Mutating a nanobody against a Maribacter YopX domain protein

The target is a YopX protein domain-containing protein from Maribacter sp.: MKSQELRIGNWVDFEYGETERTYGFETQIEDAEDLVQIEHGNMKCRAIPLTKEWLEKFGFVKKTHSYTKDRISIKEQRKGYYFYHTGMEIKYVHQVQNLYYALTNEELTLKDETVIKD

The starting nanobody, numbered sequentially along its chain: QVQLQESGGGLVQAGSSLRLACAATGSISKVKSWGWYRQAPGKQRGMVAIIQSEVLTKYADSVKGRFTISRDNAKNTVYLQMNSLKPEDTATYYCHAIIRERGGGDYKFDAYWGQGTQVTVSS

Predicted structure:
């Protein structure tokens, strides 16, 4: 991935190694140093494929053929996700974060449903 | 280099509570993700709980509502509060940490495991 595609707060799948295997873990880019290290190839990461579960975690609400939050609508079509107004394909979690920020000047936050305890 | 040390395990009766702790020592870098895993004899090690922030936690279905993961960043320590323990919770519990390494020319993520602490729940 190029650092030009990424912003602080973007969710990515970082690589890490244990003994004989390389694993991934999904977390947010924390600061400009992370971006520098990604650009230099010292921290390897992969884009996280967008899923309906991620859209729901961000607070998008399922409609008949789309997911909507505020005035932003994302079509679900043939296992792909597309920005309603332009038809641009949205493949990755960080792309929906950046689209939302560009249109609202606010960051997407995760809903707490998976972390709330009775 | 970082070392993880678990504590708080033991033998308890079903319905009891235990609190596990795991402290990181050594070259202390920022811990990105803490986890608790468990392994019973003859079984694979499985995830119990993960915490990346106060609002970013994940639990195995079998422990939801009974176990709570928390952390203390100032002490580089993660906790697992285990309530309503069942015999099937009997296992060795392992602490796991993903730490971002900075300095020494290395900017990467590494994972560390503790040696494990035994939790035994009798009927």
């Amino acid at each position: 991935m190029k650092s030009q595609e990424l912003r602080i707060g973007n969710w990515v799948d970082f690589e890490y190694g244990e003994t004989e295997r390389t694993y991934g873990f999904e977390t947010q880019i924390e600061d400009a140093e992370d971006l520098v290290q990604i650009e230099h190839g010292n921290m390897k990461c992969r884009a996280i494929p967008l899923t309906k579960e991620w859209l729901e975690k961000f607070g998008f609400v399922k409609k008949t053929h789309s997911y909507t939050k505020d005035r932003i609508s994302i079509k679900e079509q043939r296992k792909g996700y597309y920005f309603y107004h332009t038809g641009m394909e949205i493949k990755y979690v960080h792309q929906v974060q950046n689209l939302y920020y560009a249109l609202t000047n606010e960051e997407l936050t995760l809903k707490d449903e998976t972390v709330i305890k009775d | 280099q970082v070392q993880l040390q678990e504590s708080g395990g033991g033998l308890v009766q079903a319905g009891s509570s235990l609190r596990l702790a795991c402290a990181a020592t050594g070259s202390i870098s920022k811990v990105k993700s803490w986890g608790w895993y468990r392994q019973a004899p003859g079984k694979q090690r499985g995830m119990v709980a993960i915490i990346q922030s106060e609002v970013l936690t994940k639990y195995a279905d079998s422990v939801k509502g009974r176990f709570t993961i928390s952390r203390d960043n100032a002490k580089n320590t993660v906790y697992l509060q285990m309530n309503s323990l069942k015999p099937e919770d009997t296992a060795t519990y392992y602490c796991h940490a993903i730490i971002r390494e900075r300095g020494g020319g290395d900017y990467k993520f590494d994972a560390y495991w503790g040696q494990g602490t035994q939790v035994t729940v009798s009927s």

All structures and outcomes here are computed predictions, not measurements.

In the binder's CDR3, Arg100 forms salt bridges with target Glu30 and Asp34, while Phe109 rests on target Phe14, Phe25 and Met43. Are R100N and F109D worth making? Probably not; binding is predicted to fall sharply. No reliable pose emerges. Losing a favorable charge and putting a carboxylate against a hydrophobic patch could each be responsible.

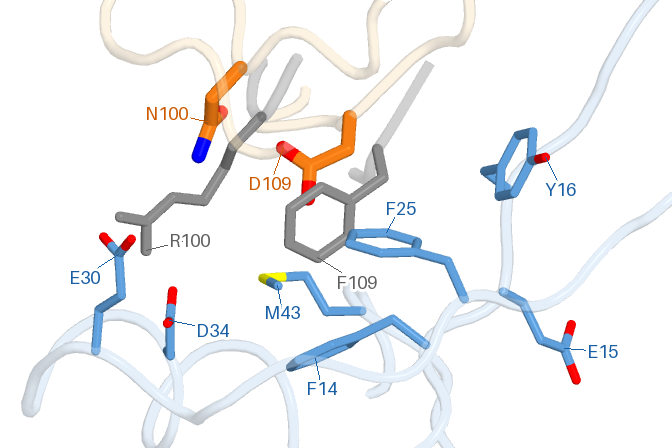
R100N and F109D laid onto the parent's pose near target Phe14, Phe25, Glu30, Asp34 and Met43, with old side chains gray, new ones orange and target residues blue. Here and below, any dashes link polar atoms that lie close in one sampled model; only those that persist from model to model count as bonds in the text.

Also in CDR3, Lys108 grazes target Met43, and Ala111 lies against target Tyr16 and Glu18. Would K108R with A111S hurt the binder's grip? No, it is predicted to improve it, and this variant becomes the parent. Arg108 meets target Arg21 despite their matching charges, and Ser111 stays on Tyr16. Binder Phe109 gains contact with Tyr16 and a backbone hydrogen bond to target Gly17. Better seating of the loop may explain the gain, though neither mutation can be credited alone.

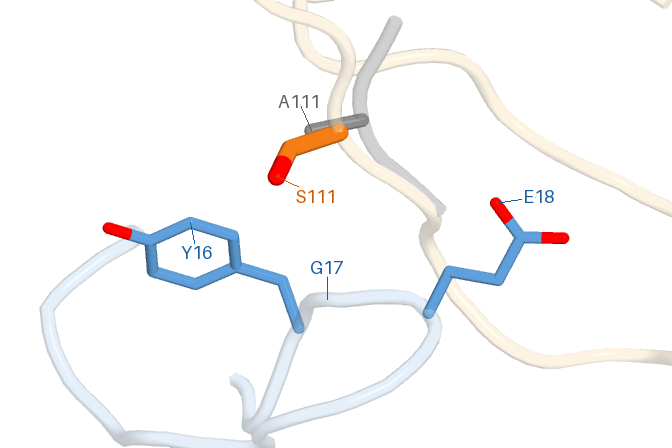
A111S beside target Tyr16, Gly17 and Glu18.

CDR3's Arg102 pairs with target Asp31 and Asp34 and touches Glu33. Would you expect R102G to help the binder engage? No, it should hinder engagement severely. Glycine makes no lasting contact and the pose shifts, so this parent probably relies on the arginine to hold the target's acidic patch.

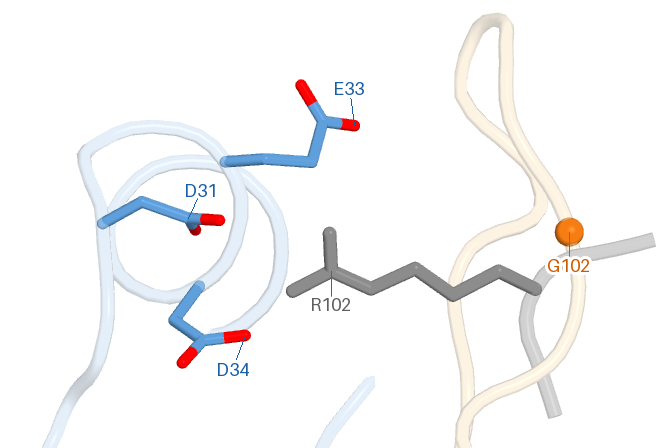
R102G near target Asp31, Glu33 and Asp34.

CDR1's Lys32 touches target Phe25 and pairs with Glu30. Could you say whether K32Y is favorable alongside R102L, which replaces that same CDR3 arginine? No, the pair is predicted to be unfavorable. In a shifted pose, Tyr32 lies against target Phe14, Phe25 and Met43 and hydrogen-bonds to Asp34, while Leu102 finds no stable partner. The added packing may not repay the loss of positive charge facing an acidic surface.

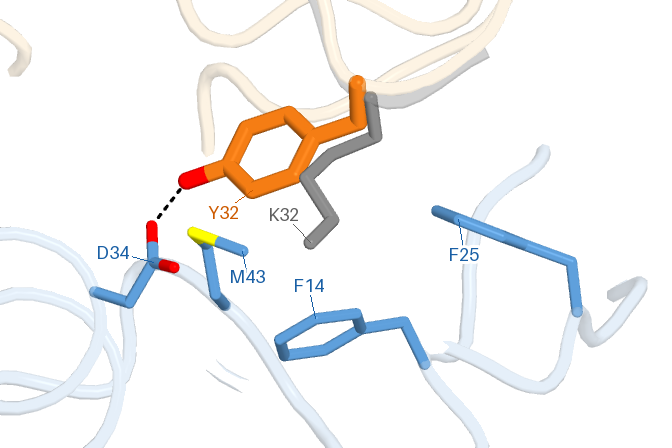
K32Y near target Phe14, Phe25, Asp34 and Met43, with the parent laid onto the new pose.

In CDR3, Ile98 sits against target Tyr16 and Phe25, and Ser111 against Tyr16. Does a variant with I98L and S111D bind more tightly than the parent? No; predicted binding is far weaker, with no dependable pose. Leucine may fit the aromatic rings poorly, or aspartate may repel nearby target Glu18.

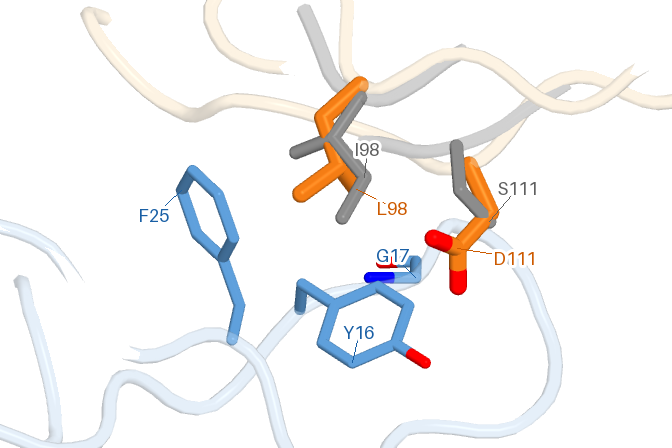
I98L and S111D laid onto the parent's pose near target Tyr16, Gly17 and Phe25.

CDR1's Ser33 and CDR2's Gln52 both touch target Phe25, and Gln52 hydrogen-bonds to target Thr27 and the Glu26 backbone. Is S33N with Q52R an upgrade? No, a predicted downgrade. The binder docks differently, with both new residues hydrogen-bonding to target Tyr16 and Arg52 pairing with Glu30 and Asp34. These contacts look attractive, but may not make up for the hydrogen bonds Gln52 supplied along the target's strand.

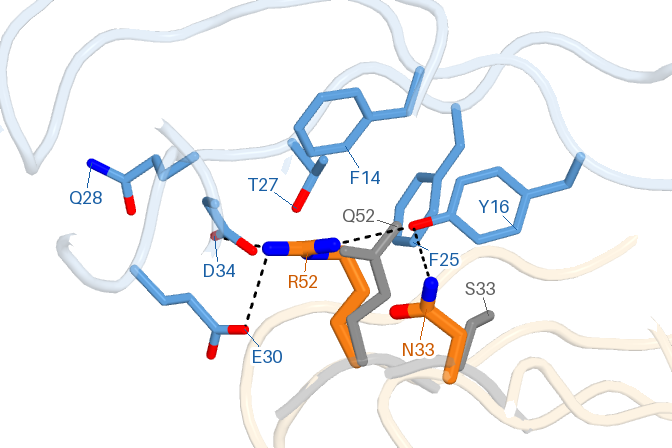
S33N and Q52R near target Tyr16, Phe25, Thr27, Glu30 and Asp34, with the parent laid onto the new pose.

Binder Phe109 now covers target Phe14, Tyr16, Phe25 and Met43, with its backbone bonded to Gly17. Is F109L worth a try? Probably, yes. A large gain in binding is predicted, and the mutation is carried forward. Leucine keeps the same partners, but the pose shifts. Binder Lys32 gains a salt bridge to target Asp34 and a hydrogen bond to the Gln28 backbone, while Arg102 gives up its salt bridges and Arg100 leaves Glu30. A smaller hydrophobic side chain may let the binder settle more snugly.

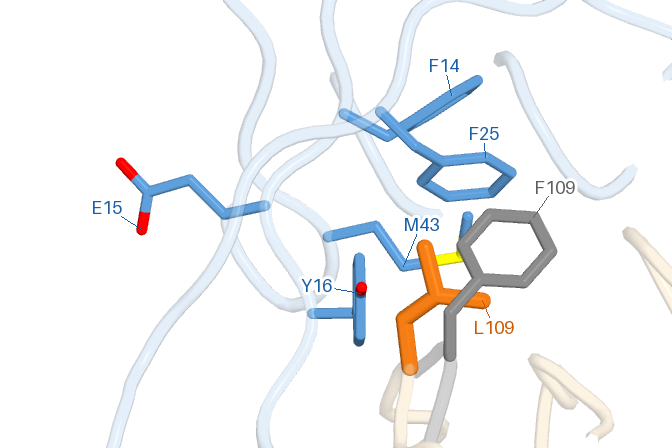
F109L among target Phe14, Tyr16, Phe25 and Met43.

With binder Leu109 occupying that hydrophobic patch, would L109S hurt the grip? Yes, it is predicted to weaken binding greatly. No trustworthy pose is found. Serine is probably too small and polar to cover the patch, a reading consistent with the earlier variant carrying aspartate here.

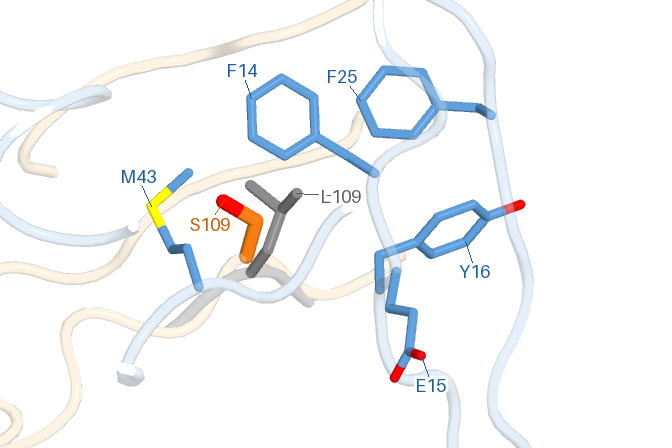
L109S laid onto the parent's pose among target Phe14, Tyr16, Phe25 and Met43.

CDR2's Ser53 hydrogen-bonds to target Gln28, and Leu109 still sits on the hydrophobic patch. Would you expect S53W with L109F to help? No, engagement should suffer badly. Trp53 bonds to target Thr27 and leans on Glu30. Phe109 touches what leucine did, but binder Lys32 loses its links to target Gln28 and Asp34. Restoring phenylalanine probably undoes the earlier gain, although the bulky tryptophan may contribute.

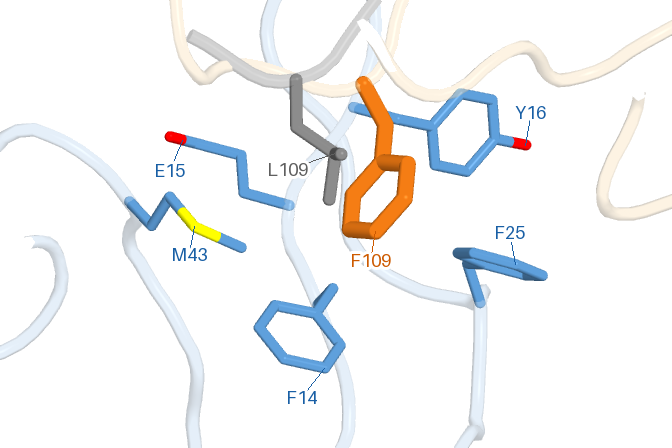
L109F among target Phe14, Tyr16, Phe25 and Met43.

CDR3's Asp110 only brushes target Tyr16 and Gly17. Is D110Q a favorable change? It is predicted to be neutral, and the parent stays. Gln110 rests on Gly17 and binder Ser111 gains a hydrogen bond to that residue's backbone, while Leu109 slips off target Phe25. The position seems peripheral enough to tolerate either side chain.

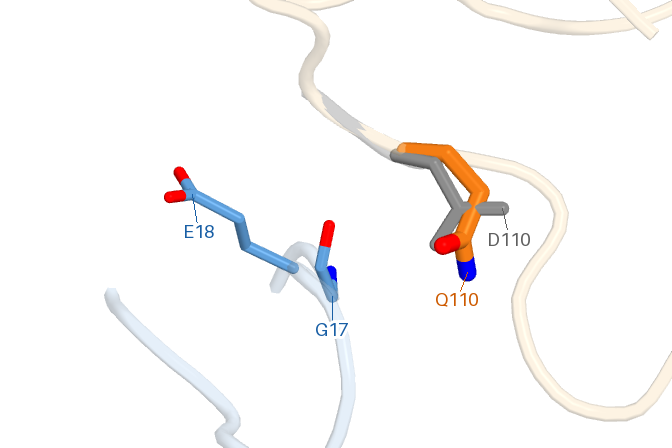
D110Q beside target Gly17 and Glu18.

Back in CDR1, Ser33 touches target Phe25. Does the S33R variant bind more tightly than the parent? Yes, it is predicted to, and it becomes the new parent. Arginine keeps the Phe25 contact and hydrogen-bonds to the backbone of target Lys117, while binder Ile50 gains contact with target Ile116 and Asp118. The long side chain seems to help secure the target's C-terminal tail.

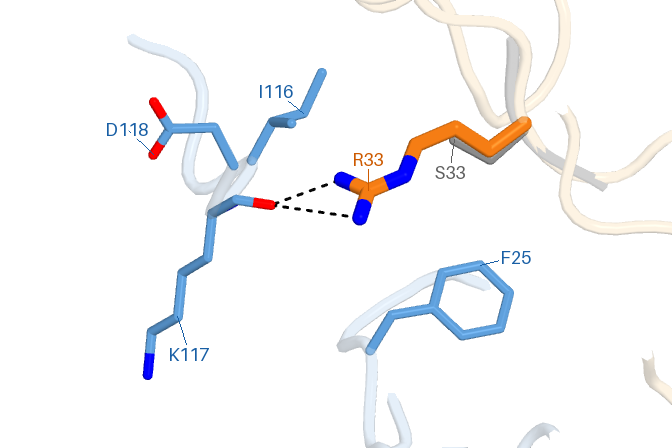
S33R near target Phe25, Ile116, Lys117 and Asp118.

Binder Arg33 thus links Phe25 with the tail, while Arg100 pairs with target Asp31 and Asp34 and touches Glu33 and Met43. Is R33K with R100K an upgrade? No, a steep predicted downgrade. Lys33 preserves the arginine's contacts, but Lys100 abandons the aspartates for target Asn42 and Met43, and binder Ser53 loses its hydrogen bonds. Position 100 is the likelier cause, perhaps because arginine's broad guanidinium group spans neighboring carboxylates better than lysine's amine.

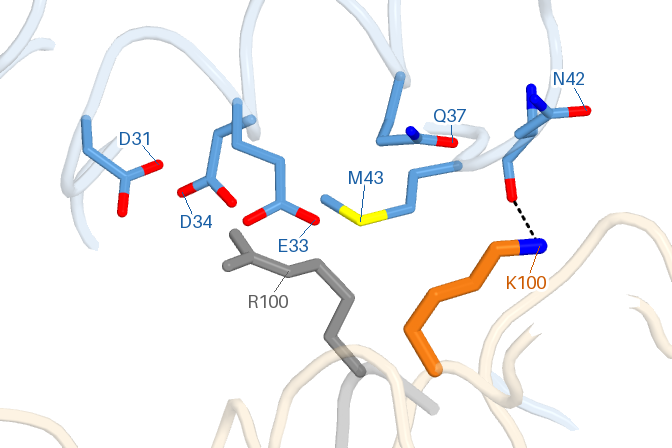
R100K near target Asp31, Asp34, Asn42 and Met43.

Binder Lys32 now lies on target Phe14 and Phe25 and pairs with Glu30 and Asp34, next to Arg33 and its hold on the tail. Are K32Y and R33N worthwhile? Probably not; a large drop in binding is predicted. Tyr32 again lies on the hydrophobic patch and hydrogen-bonds to Asp34, but cannot form salt bridges. Asn33 hardly reaches Phe25 and loses the bond to target Lys117. Either loss could matter.

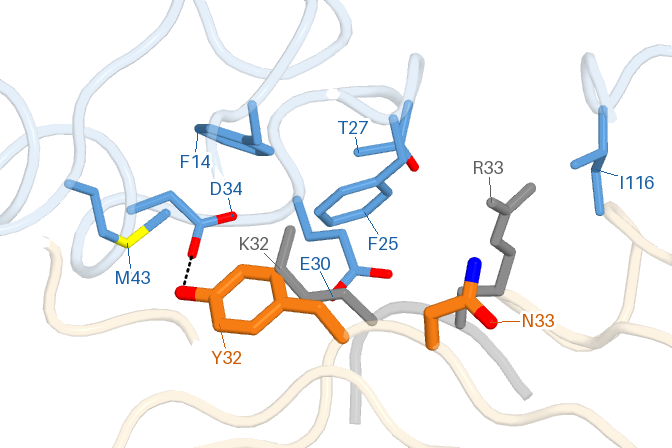
K32Y and R33N near target Phe14, Phe25, Glu30, Asp34 and Ile116.

Binder Ser53 hydrogen-bonds to target Thr27 and Gln28, while Ser111 touches target Tyr16 and bonds to Glu18 and the Gly17 backbone. Would S53G with S111A hurt the grip? No, predicted binding holds steady, and the parent is retained. Gly53 merely skims target Glu30, while Ala111 keeps the Tyr16 contact and the backbone bond. Both hydroxyls appear dispensable, possibly because water makes comparable hydrogen bonds.

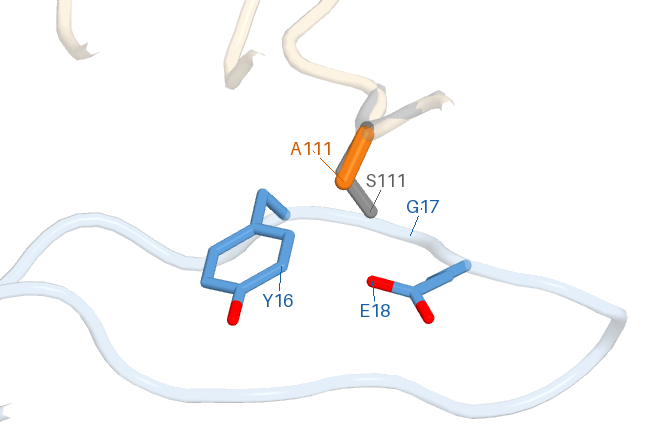
S111A beside target Tyr16, Gly17 and Glu18.

Binder Ile98 remains against target Tyr16 and Phe25. Would you expect I98D to help? No, it should hinder engagement greatly. Aspartate hydrogen-bonds to Tyr16 but leaves Phe25, and the pose shifts. One likely cost is burying a charge against aromatic rings, which a hydrogen bond does little to offset.

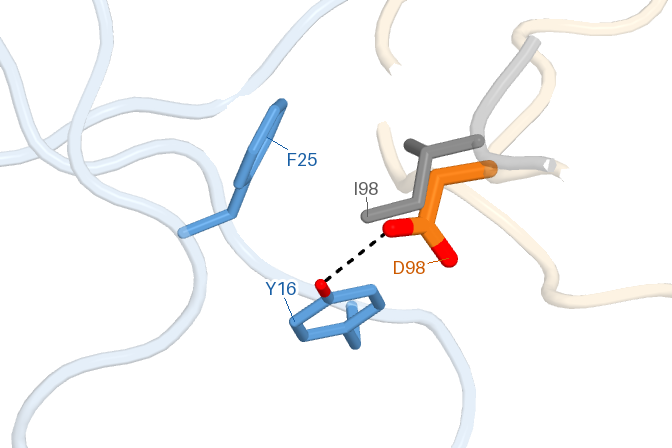
I98D beside target Tyr16 and Phe25.

The best design carries S33R, K108R, F109L and A111S, and is predicted to bind far better than the start, with a confidently modelled interface: QVQLQESGGGLVQAGSSLRLACAATGSISKVKRWGWYRQAPGKQRGMVAIIQSEVLTKYADSVKGRFTISRDNAKNTVYLQMNSLKPEDTATYYCHAIIRERGGGDYRLDSYWGQGTQVTVSS

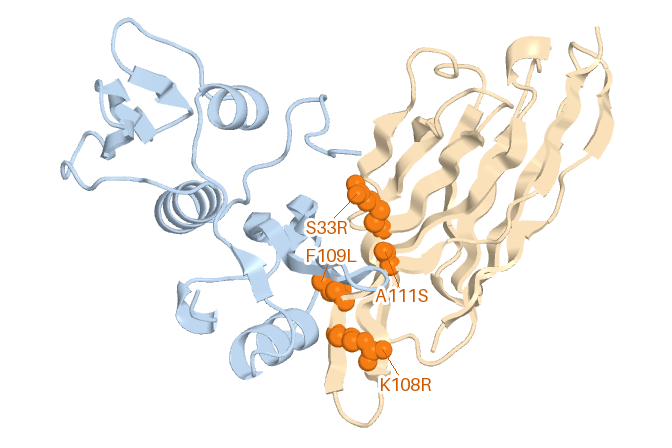
The final complex, with the target pale blue, the binder pale orange and side chains that differ from the start as orange spheres.

What does this target want from a binder? The predictions favor hydrophobic cover for its Phe14, Tyr16, Phe25 and Met43, with leucine at binder position 109 and isoleucine at 98. For the target's acidic Glu30, Asp31 and Asp34, they favor lysine at binder position 32 and arginine at 100; Arg102 matters in the earlier pose but drops out of the final interface. Binder Arg33 reaches the target's tail, Gln52 bonds along its Glu26 and Thr27, and a small serine or alanine at 111 fits against Tyr16. Binder positions 53 and 110 tolerate the modest changes tried. The predictions argue against small polar or acidic residues on the hydrophobic patch, against returning to phenylalanine at 109, and against removing the positive side chains that pair with the acidic patch.